Heavy- and light-chain changes to an antibody Fv against VP5, round by round

The target is the DNA binding protein VP5 from Gokushovirinae environmental samples, and the binder is an antibody Fv. Residues are numbered sequentially along each chain as shown.

Target sequence: MAKFVICSVMDNAVAAFMQPFFAKSVGEARRSFRDAVGDPKMEFNKHPEDYHLYQFGTWDDIGRFDLLAEPEKLASATDYSDVT

Starting design, heavy and light chains: VH: QVQLVQSGAEVKKPGASVKVSCKASGYTFTDYTISWVRQAPGQGIEWMGWIVPRYGRTNYAQKVQGRVTMTTDRSTSTAYMDLRSLRSDDTAVYYCARDGRDLNNPLSDRQAMEVWGQGTTVTVSS VL: DVVMTQSPLSLPVTLGQPASISCRSSQSFVKKSGGILFNWFQQRPGQSPRRLIYKVSHRASGVPDRFSGSGSGTDFTLKISRVEAEDVGFYYCMQDAPEPYTFGGGTKVEIK

Structure prediction before any mutation:
Amino acid sequence: MAKFVICSVMDNAVAAFMQPFFAKSVGEARRSFRDAVGDPKMEFNKHPEDYHLYQFGTWDDIGRFDLLAEPEKLASATDYSDVT
Amino acid sequence: QVQLVQSGAEVKKPGASVKVSCKASGYTFTDYTISWVRQAPGQGIEWMGWIVPRYGRTNYAQKVQGRVTMTTDRSTSTAYMDLRSLRSDDTAVYYCARDGRDLNNPLSDRQAMEVWGQGTTVTVSS
Amino acid sequence: DVVMTQSPLSLPVTLGQPASISCRSSQSFVKKSGGILFNWFQQRPGQSPRRLIYKVSHRASGVPDRFSGSGSGTDFTLKISRVEAEDVGFYYCMQDAPEPYTFGGGTKVEIK
Repeated sequence: MAKFVICSVMDNAVAAFMQPFFAKSVGEARRSFRDAVGDPKMEFNKHPEDYHLYQFGTWDDIGRFDLLAEPEKLASATDYSDVT
Repeated sequence: QVQLVQSGAEVKKPGASVKVSCKASGYTFTDYTISWVRQAPGQGIEWMGWIVPRYGRTNYAQKVQGRVTMTTDRSTSTAYMDLRSLRSDDTAVYYCARDGRDLNNPLSDRQAMEVWGQGTTVTVSS
Repeated sequence: DVVMTQSPLSLPVTLGQPASISCRSSQSFVKKSGGILFNWFQQRPGQSPRRLIYKVSHRASGVPDRFSGSGSGTDFTLKISRVEAEDVGFYYCMQDAPEPYTFGGGTKVEIK
């Protein structure tokens, strides 16, 4: 049984979450978000004050969603602003 | 199938301008970056710059800064590279390529120049 | 700018034998959370370049497993375990870590 973390990035400039994505773990989601903040093509790089990574719960390969009562902030783009 | 189709060959005189088009299909145009490179006859490959269609943000190589303008038309999924004040050493095959990662998905890998157009030959001669 | 120096410039090979192409960068690539942004491209005669390897060692989709990449620091290698006739053409290393993106000068692979 494969289990995934349901994630998305909040864009505070438009008060909305971006398209959700499924990560294998919170650790993978954080590492990928950190790399994206270091990418000059991403808005996370240019406006880090606006972007925050959240977890919504889990999903598994038998189709079960197990959602958190509230989205949980995992990181802010400003946590990684000087990563190259 | 992701595809980039470029405009046809151009013959220009020194001092003129050229505008090469690059029409994208098979993916959401605003989800990725477009890079432009050129390859002079018998030479290696030189990067000219990239444009992020979603935001219009550009980054130009210093060698062509001031002479190049990269634009997009999102309604036709087409990228353009306009090179002005042409010189004979601008003679090359110009390529567009889909570049970078899926801007919607931080999990996606940076995929430098994953898909290339067929190339556009620009000849500058007096 | 990062200068990418390839060797050899010309590589005559025998079908079925291994081949190796080296690329040296003028700057060391420090590993980042997204990996080392170092790539190999193939350009067959009369065709556009195509990507073979990204992030030093990851094969692009559709690339045969006879192609492998390795390296770190300033020294990187592309290997072809058994050369086939279709492998003729030019090979370029490229880095996309700092702009401008820079390519090696190319290595011409041809059958003896």

Everything below is computed, not measured: the structures are models, and each verdict on binding reflects how favorably a structure prediction model judged that variant's interface.

Round 1 made two changes to the starting design, heavy G100L in CDR-H3 and light E99Y in CDR-L3. Together they were predicted to diminish binding by a large margin, so the starting design stayed the incumbent. Heavy G100 had only a marginal contact with the target's K41, and the leucine had no lasting contact at all. Light Y99 did pack against the target's P40, where the glutamate had only grazed it, and heavy P106 picked up S32. However, heavy R57 lost its hydrogen bond to the backbone of P40. One possible reason is that a bulky leucine fits poorly where glycine had been, but the pair was not separated, so neither change can be blamed alone.

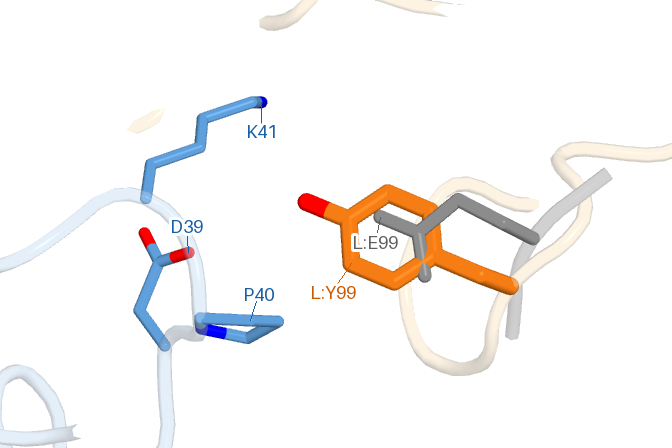
Close-up of light E99Y, with the old side chain in gray, the new one in orange, and the target's D39, P40 and K41 in blue. Here and below, any dashes link polar atoms that lie close in one sampled model; the text counts only contacts that most of the models share.

Round 2 changed light K32S, in CDR-L1. The predicted effect was close to nil, and the incumbent was kept. The lysine had packed against T84, the last residue of the target, while the shorter serine made only a glancing contact with the target's D35. The likely reading is that the lysine's contact was worth little to begin with, since giving it up cost almost nothing in the model.

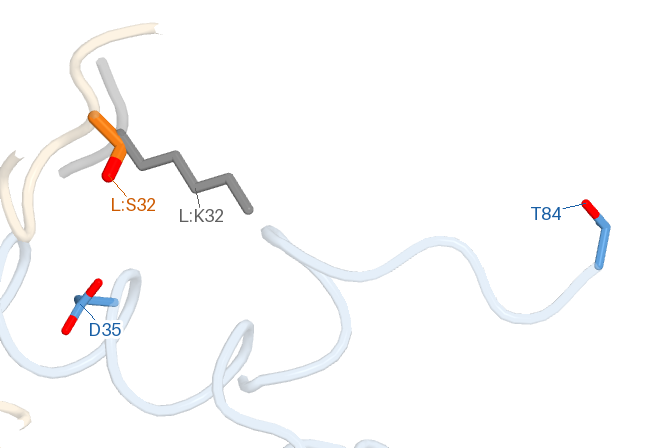
Close-up of light K32S, with the target's D35 and T84.

Round 3 changed heavy T33R, in CDR-H1. It was computed to be strongly unfavorable, and the incumbent held. Heavy T33 is a small side chain that packed against the target's K41. For the arginine variant the model did not settle on a trustworthy placement, so there are no new contacts to interpret. A plausible cause is charge: the change put a large, positive side chain where a small neutral one had sat beside a lysine.

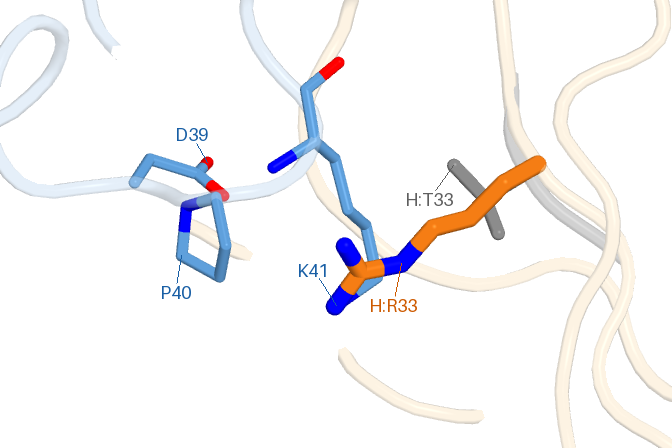
Close-up of heavy T33R, with the variant laid onto the earlier design's pose and the target's D39, P40 and K41 shown.

Round 4 combined heavy V52S in CDR-H2 with light G34K in CDR-L1. The pair underperformed the incumbent in silico, by a clear but not extreme margin, and was dropped. Heavy V52 had packed against the target's K41, and the smaller, polar serine kept no lasting contact there. On the light chain, G34 had used its backbone to hydrogen bond with the target's D35. The lysine gave that up, packed against S32 and D35, and formed a hydrogen bond with S32. The new light-chain contacts evidently did not make up the difference, perhaps because the valine's nonpolar packing was missed, although the two changes were never tested apart.

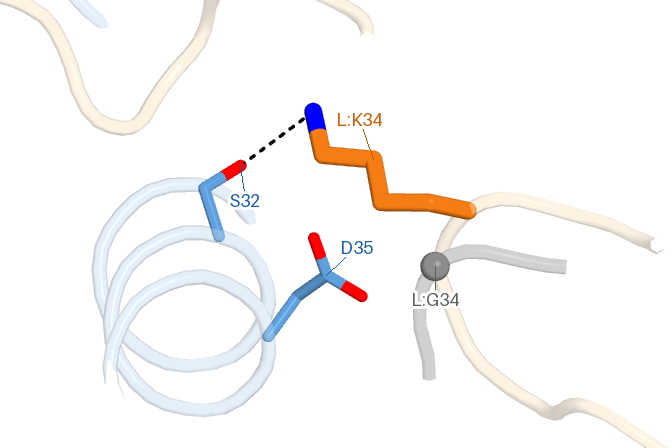
Close-up of light G34K, with the target's S32 and D35.

Round 5 made two changes in CDR-H3, heavy N104S and heavy L107P. The predicted effect was strongly negative, and the incumbent stayed. Heavy N104 had only light contact with the target's M18 and Q19, whereas heavy L107 packed against F21, A23 and E28. The variant came back without a reliable placement, so its contacts cannot be read. Leucine is the larger of the two nonpolar side chains at 107, so lost packing is a reasonable suspicion, but N104S was changed at the same time.

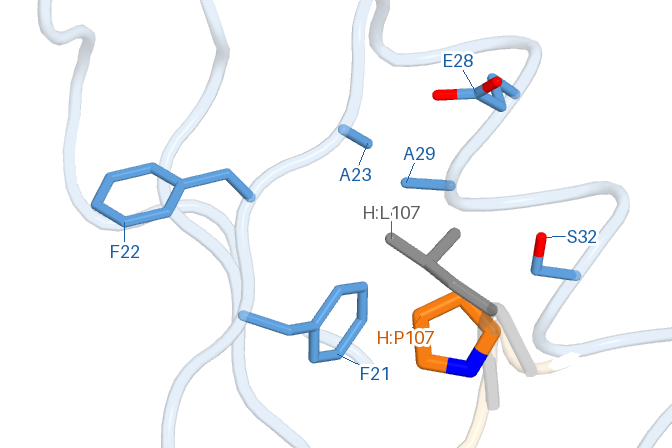
Close-up of heavy L107P, with the target's F21, F22, A23, E28, A29 and S32.

Round 6 joined heavy D99G in CDR-H3 with light Y101I in CDR-L3. It was predicted to diminish binding by a large margin, and neither change was kept. Both original residues had met the target's K41, heavy D99 through a salt bridge and light Y101 through a hydrogen bond. Neither replacement held a lasting contact. Glycine has no charge and isoleucine no polar group, so the lysine probably lost both of its polar partners at once. The round does not say which loss mattered more.

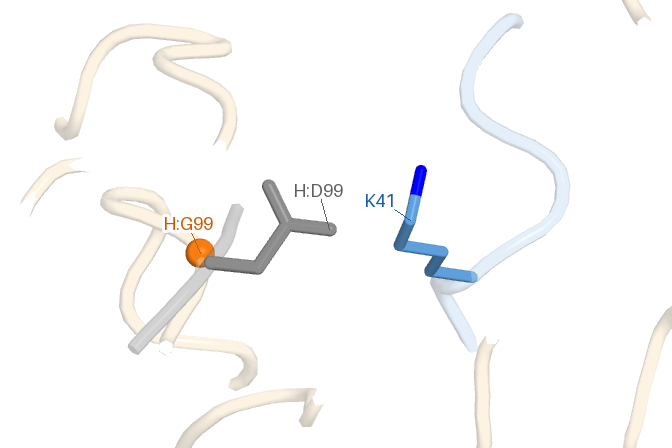
Close-up of heavy D99G, with the target's K41.

Round 7 changed heavy R110L, in CDR-H3. It was computed to be unfavorable, by a clear margin, and the incumbent was retained. The arginine had formed a salt bridge with the target's D35, hydrogen bonded to that residue's backbone, and packed against D39. The leucine only brushed D39. Nearby, heavy R101 lost its own salt bridge with D35 and its packing on A36, and light G34 lost its backbone hydrogen bond to D35. Heavy N105 did gain packing on F21. The simplest inference is that an uncharged side chain cannot replace a positive one facing two aspartates.

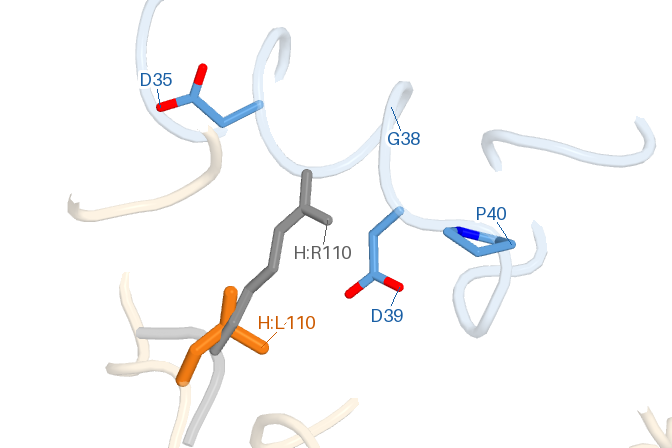
Close-up of heavy R110L, with the target's D35, G38, D39 and P40.

Round 8 paired heavy Y55N in CDR-H2 with heavy R101L in CDR-H3. The pair did far worse than the incumbent in the model, and both were discarded. Heavy N55 swapped the tyrosine's packing on the target's E43 for a hydrogen bond to the same residue. Heavy R101 had bridged D35 and D39 and packed on A36 and M42, while the leucine packed on K41 and M42 with no salt bridge. The whole binder also shifted in its predicted pose, and heavy R57 and heavy R110 each lost a backbone hydrogen bond. Losing the positive charge beside two acids is a likely contributor, though Y55N cannot be cleared.

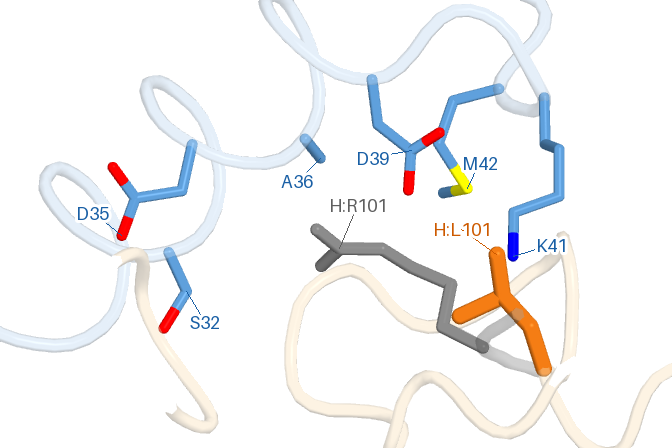
Close-up of heavy R101L, with the target's S32, D35, A36, D39, K41 and M42.

Round 9 changed light Y101M, in CDR-L3. Its predicted binding was about level with the incumbent, which therefore stayed in place. The tyrosine's hydrogen bond to the target's K41 disappeared, and the methionine made no lasting contact. Meanwhile light D96 formed a salt bridge with that same lysine, and heavy N105 and heavy P106 gained packing on F21 and S32. These gains may have offset the loss, with an acid replacing a polar partner for K41.

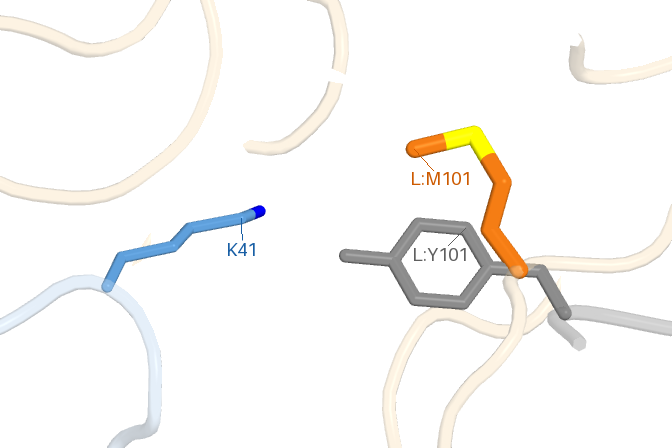
Close-up of light Y101M, with the target's K41.

Round 10 made heavy R101Y in CDR-H3 and light E99L in CDR-L3. The predicted effect was strongly negative, and the incumbent was unchanged. Heavy Y101 kept packing on the target's M42 but lost both salt bridges, to D35 and D39, and the packing on A36. Heavy R110 also lost its salt bridge with D35. Light L99 touched P40 as slightly as the glutamate had. An aromatic ring carries no charge to answer the aspartates, which probably hurt, though the light-chain change came along with it.

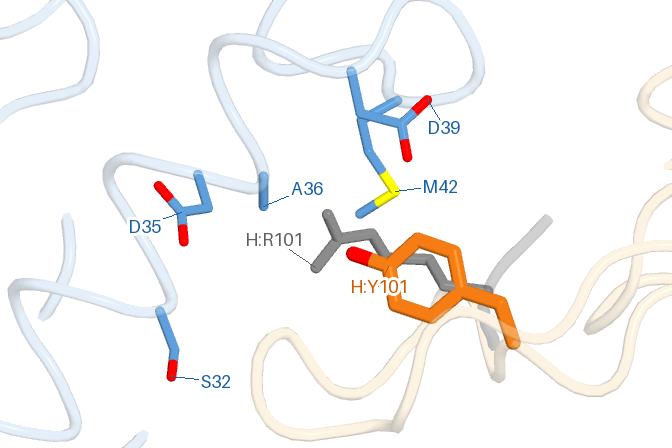
Close-up of heavy R101Y, with the target's S32, D35, A36, D39 and M42.

Round 11 changed heavy L103P, in CDR-H3. It was predicted to diminish binding greatly, and the incumbent was kept. Heavy L103 had made only slight contacts with the target's M18, K41 and M42, so the contacts do not explain so large a drop. The model gave no dependable placement for the variant either. Proline is stiffer than leucine, so a disturbed loop is possible, but that is a guess.

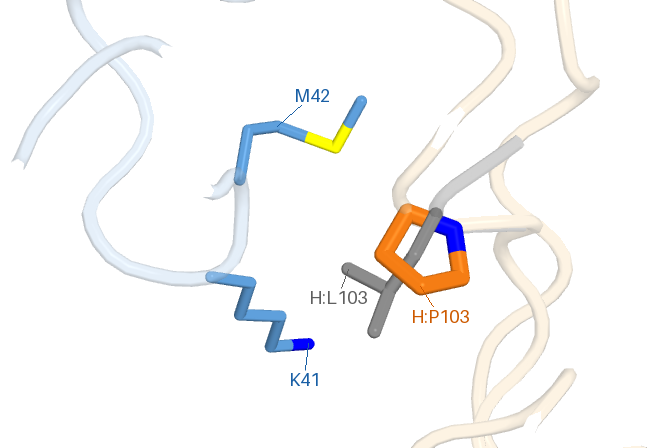
Close-up of heavy L103P, with the target's K41 and M42.

Round 12 combined heavy Y55V in CDR-H2 with heavy L107Y in CDR-H3. The pair outperformed the incumbent in silico, by a clear margin, and both changes were carried forward. Heavy V55 still packed against the target's E43. Heavy Y107 kept the leucine's packing on F21, A23 and E28, added F22, and formed hydrogen bonds with E28 and with the backbone of K24. Heavy P106 gained packing on V9 and F33, while heavy R57 now sat near the like-charged K46. Tyrosine offers both an aromatic ring and a polar hydroxyl, which plausibly suits this mixed patch, but the two changes were not tested separately.

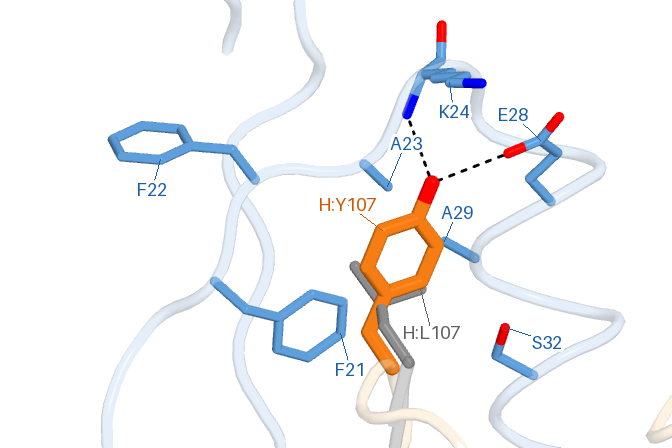
Close-up of heavy L107Y, with the target's F21, F22, A23, K24, E28, A29 and S32.

Round 13 changed heavy D99E, in CDR-H3, on top of V55 and Y107. It was predicted to boost binding, again by a clear margin, and E99 joined the incumbent. The salt bridge with the target's K41 was there before and after. Some packing was lost elsewhere: heavy R101 on M42, heavy P106 on F33 and heavy Y107 on F22. The listed contacts therefore do not explain the gain. Glutamate has the same charge on a longer side chain, which may simply suit this lysine better.

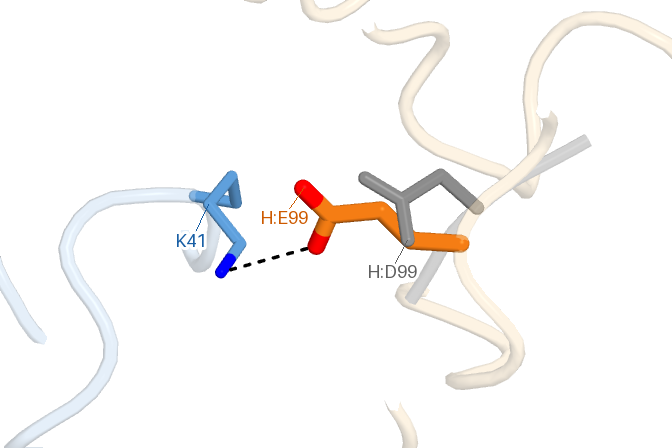
Close-up of heavy D99E, with the target's K41.

Round 14 changed heavy R101Y, this time alone and on the new incumbent. It was computed to be strongly unfavorable and was rejected. The tyrosine packed on the target's M42, but the salt bridges with D35 and D39 and the packing on A36 were gone, and heavy R110 no longer packed on D39. Extra packing by heavy N105, P106 and Y107 on phenylalanines did not compensate. With no second change to share the blame, the lost positive charge is the likeliest cause.

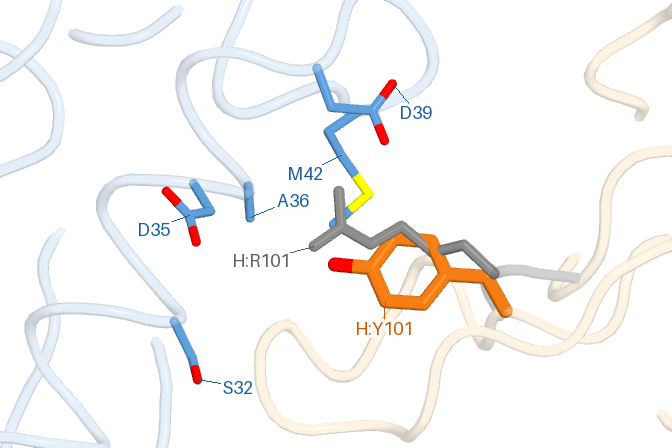
Close-up of heavy R101Y, with the target's S32, D35, A36, D39 and M42.

Round 15 paired heavy T33I in CDR-H1 with heavy R101L in CDR-H3. The pair underperformed the incumbent in silico, clearly though not drastically, and was not kept. Heavy I33 still packed on the target's K41, as the threonine had. Heavy L101 packed on K41 and M42 but lost the salt bridges with D35 and D39. Heavy W50 also lost its packing on P40. The missing charge at 101 again fits the result, although T33I was present too.

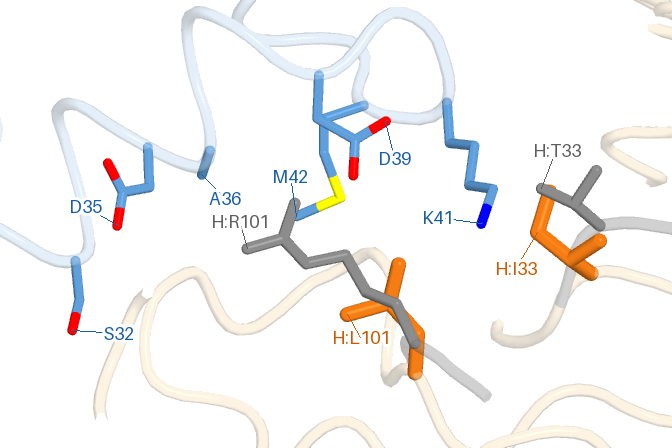
Close-up of heavy T33I and heavy R101L, with the target's S32, D35, A36, D39, K41 and M42.

Round 16 changed heavy R101E, in CDR-H3. The predicted effect was strongly negative, and the incumbent stood. The glutamate sat close to the target's D39, negative beside negative, where the arginine had bridged D35 and D39. Heavy R54 gained a salt bridge with E43, but heavy T33 lost its packing on K41 and heavy W50 its packing on P40. Like-charge repulsion is the natural inference.

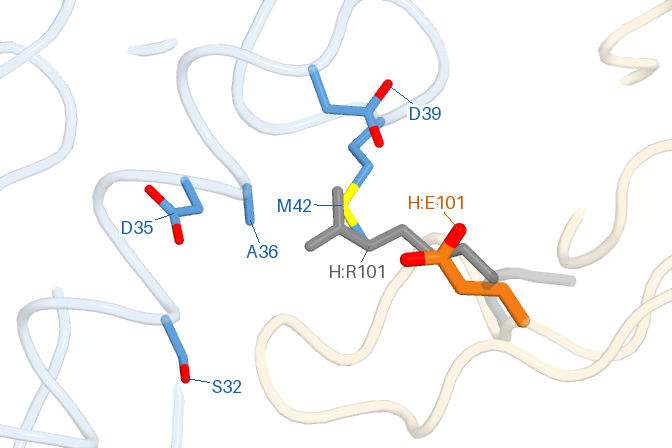
Close-up of heavy R101E, with the target's S32, D35, A36, D39 and M42.

The overall best was thus the design from round 13, which carries heavy Y55V, L107Y and D99E. It was predicted to bind far better than the starting design, with a confidently modelled interface.

Best design, heavy and light chains: VH: QVQLVQSGAEVKKPGASVKVSCKASGYTFTDYTISWVRQAPGQGIEWMGWIVPRVGRTNYAQKVQGRVTMTTDRSTSTAYMDLRSLRSDDTAVYYCAREGRDLNNPYSDRQAMEVWGQGTTVTVSS VL: DVVMTQSPLSLPVTLGQPASISCRSSQSFVKKSGGILFNWFQQRPGQSPRRLIYKVSHRASGVPDRFSGSGSGTDFTLKISRVEAEDVGFYYCMQDAPEPYTFGGGTKVEIK

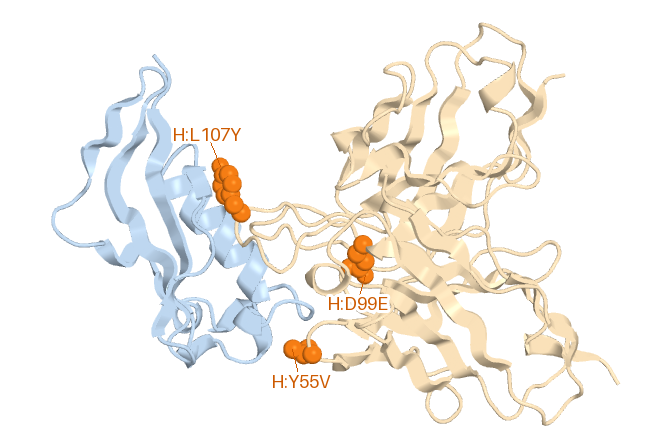
The whole final complex, with the target in pale blue, the binder in pale orange, and the side chains that differ from the start as orange spheres.

What do the predictions say this target wants? Above all, a positive side chain at heavy 101, facing the target's D35 and D39. Tyrosine and glutamate there were each strongly unfavorable on their own, and leucine appeared only in pairs that lost. Heavy 110 also favored arginine over leucine beside the same acids. At heavy 99 the predictions favor an acid for K41, with glutamate ahead of aspartate; glycine was tried only alongside a light-chain change.

Heavy 107 faces a mixed patch around F21, A23, K24 and E28, and seems to want a large side chain that can both pack and hydrogen bond. Tyrosine fits that, with the caveat that it arrived together with Y55V. Heavy 33 should probably not be a large positive residue next to K41, and a nonpolar residue at heavy 52 looks sensible, though serine was never tested there alone. Prolines at heavy 103 and 107 are best avoided, the second with less certainty. Light 32 and light 101 tolerated the single changes tried, so they look like freer places to vary.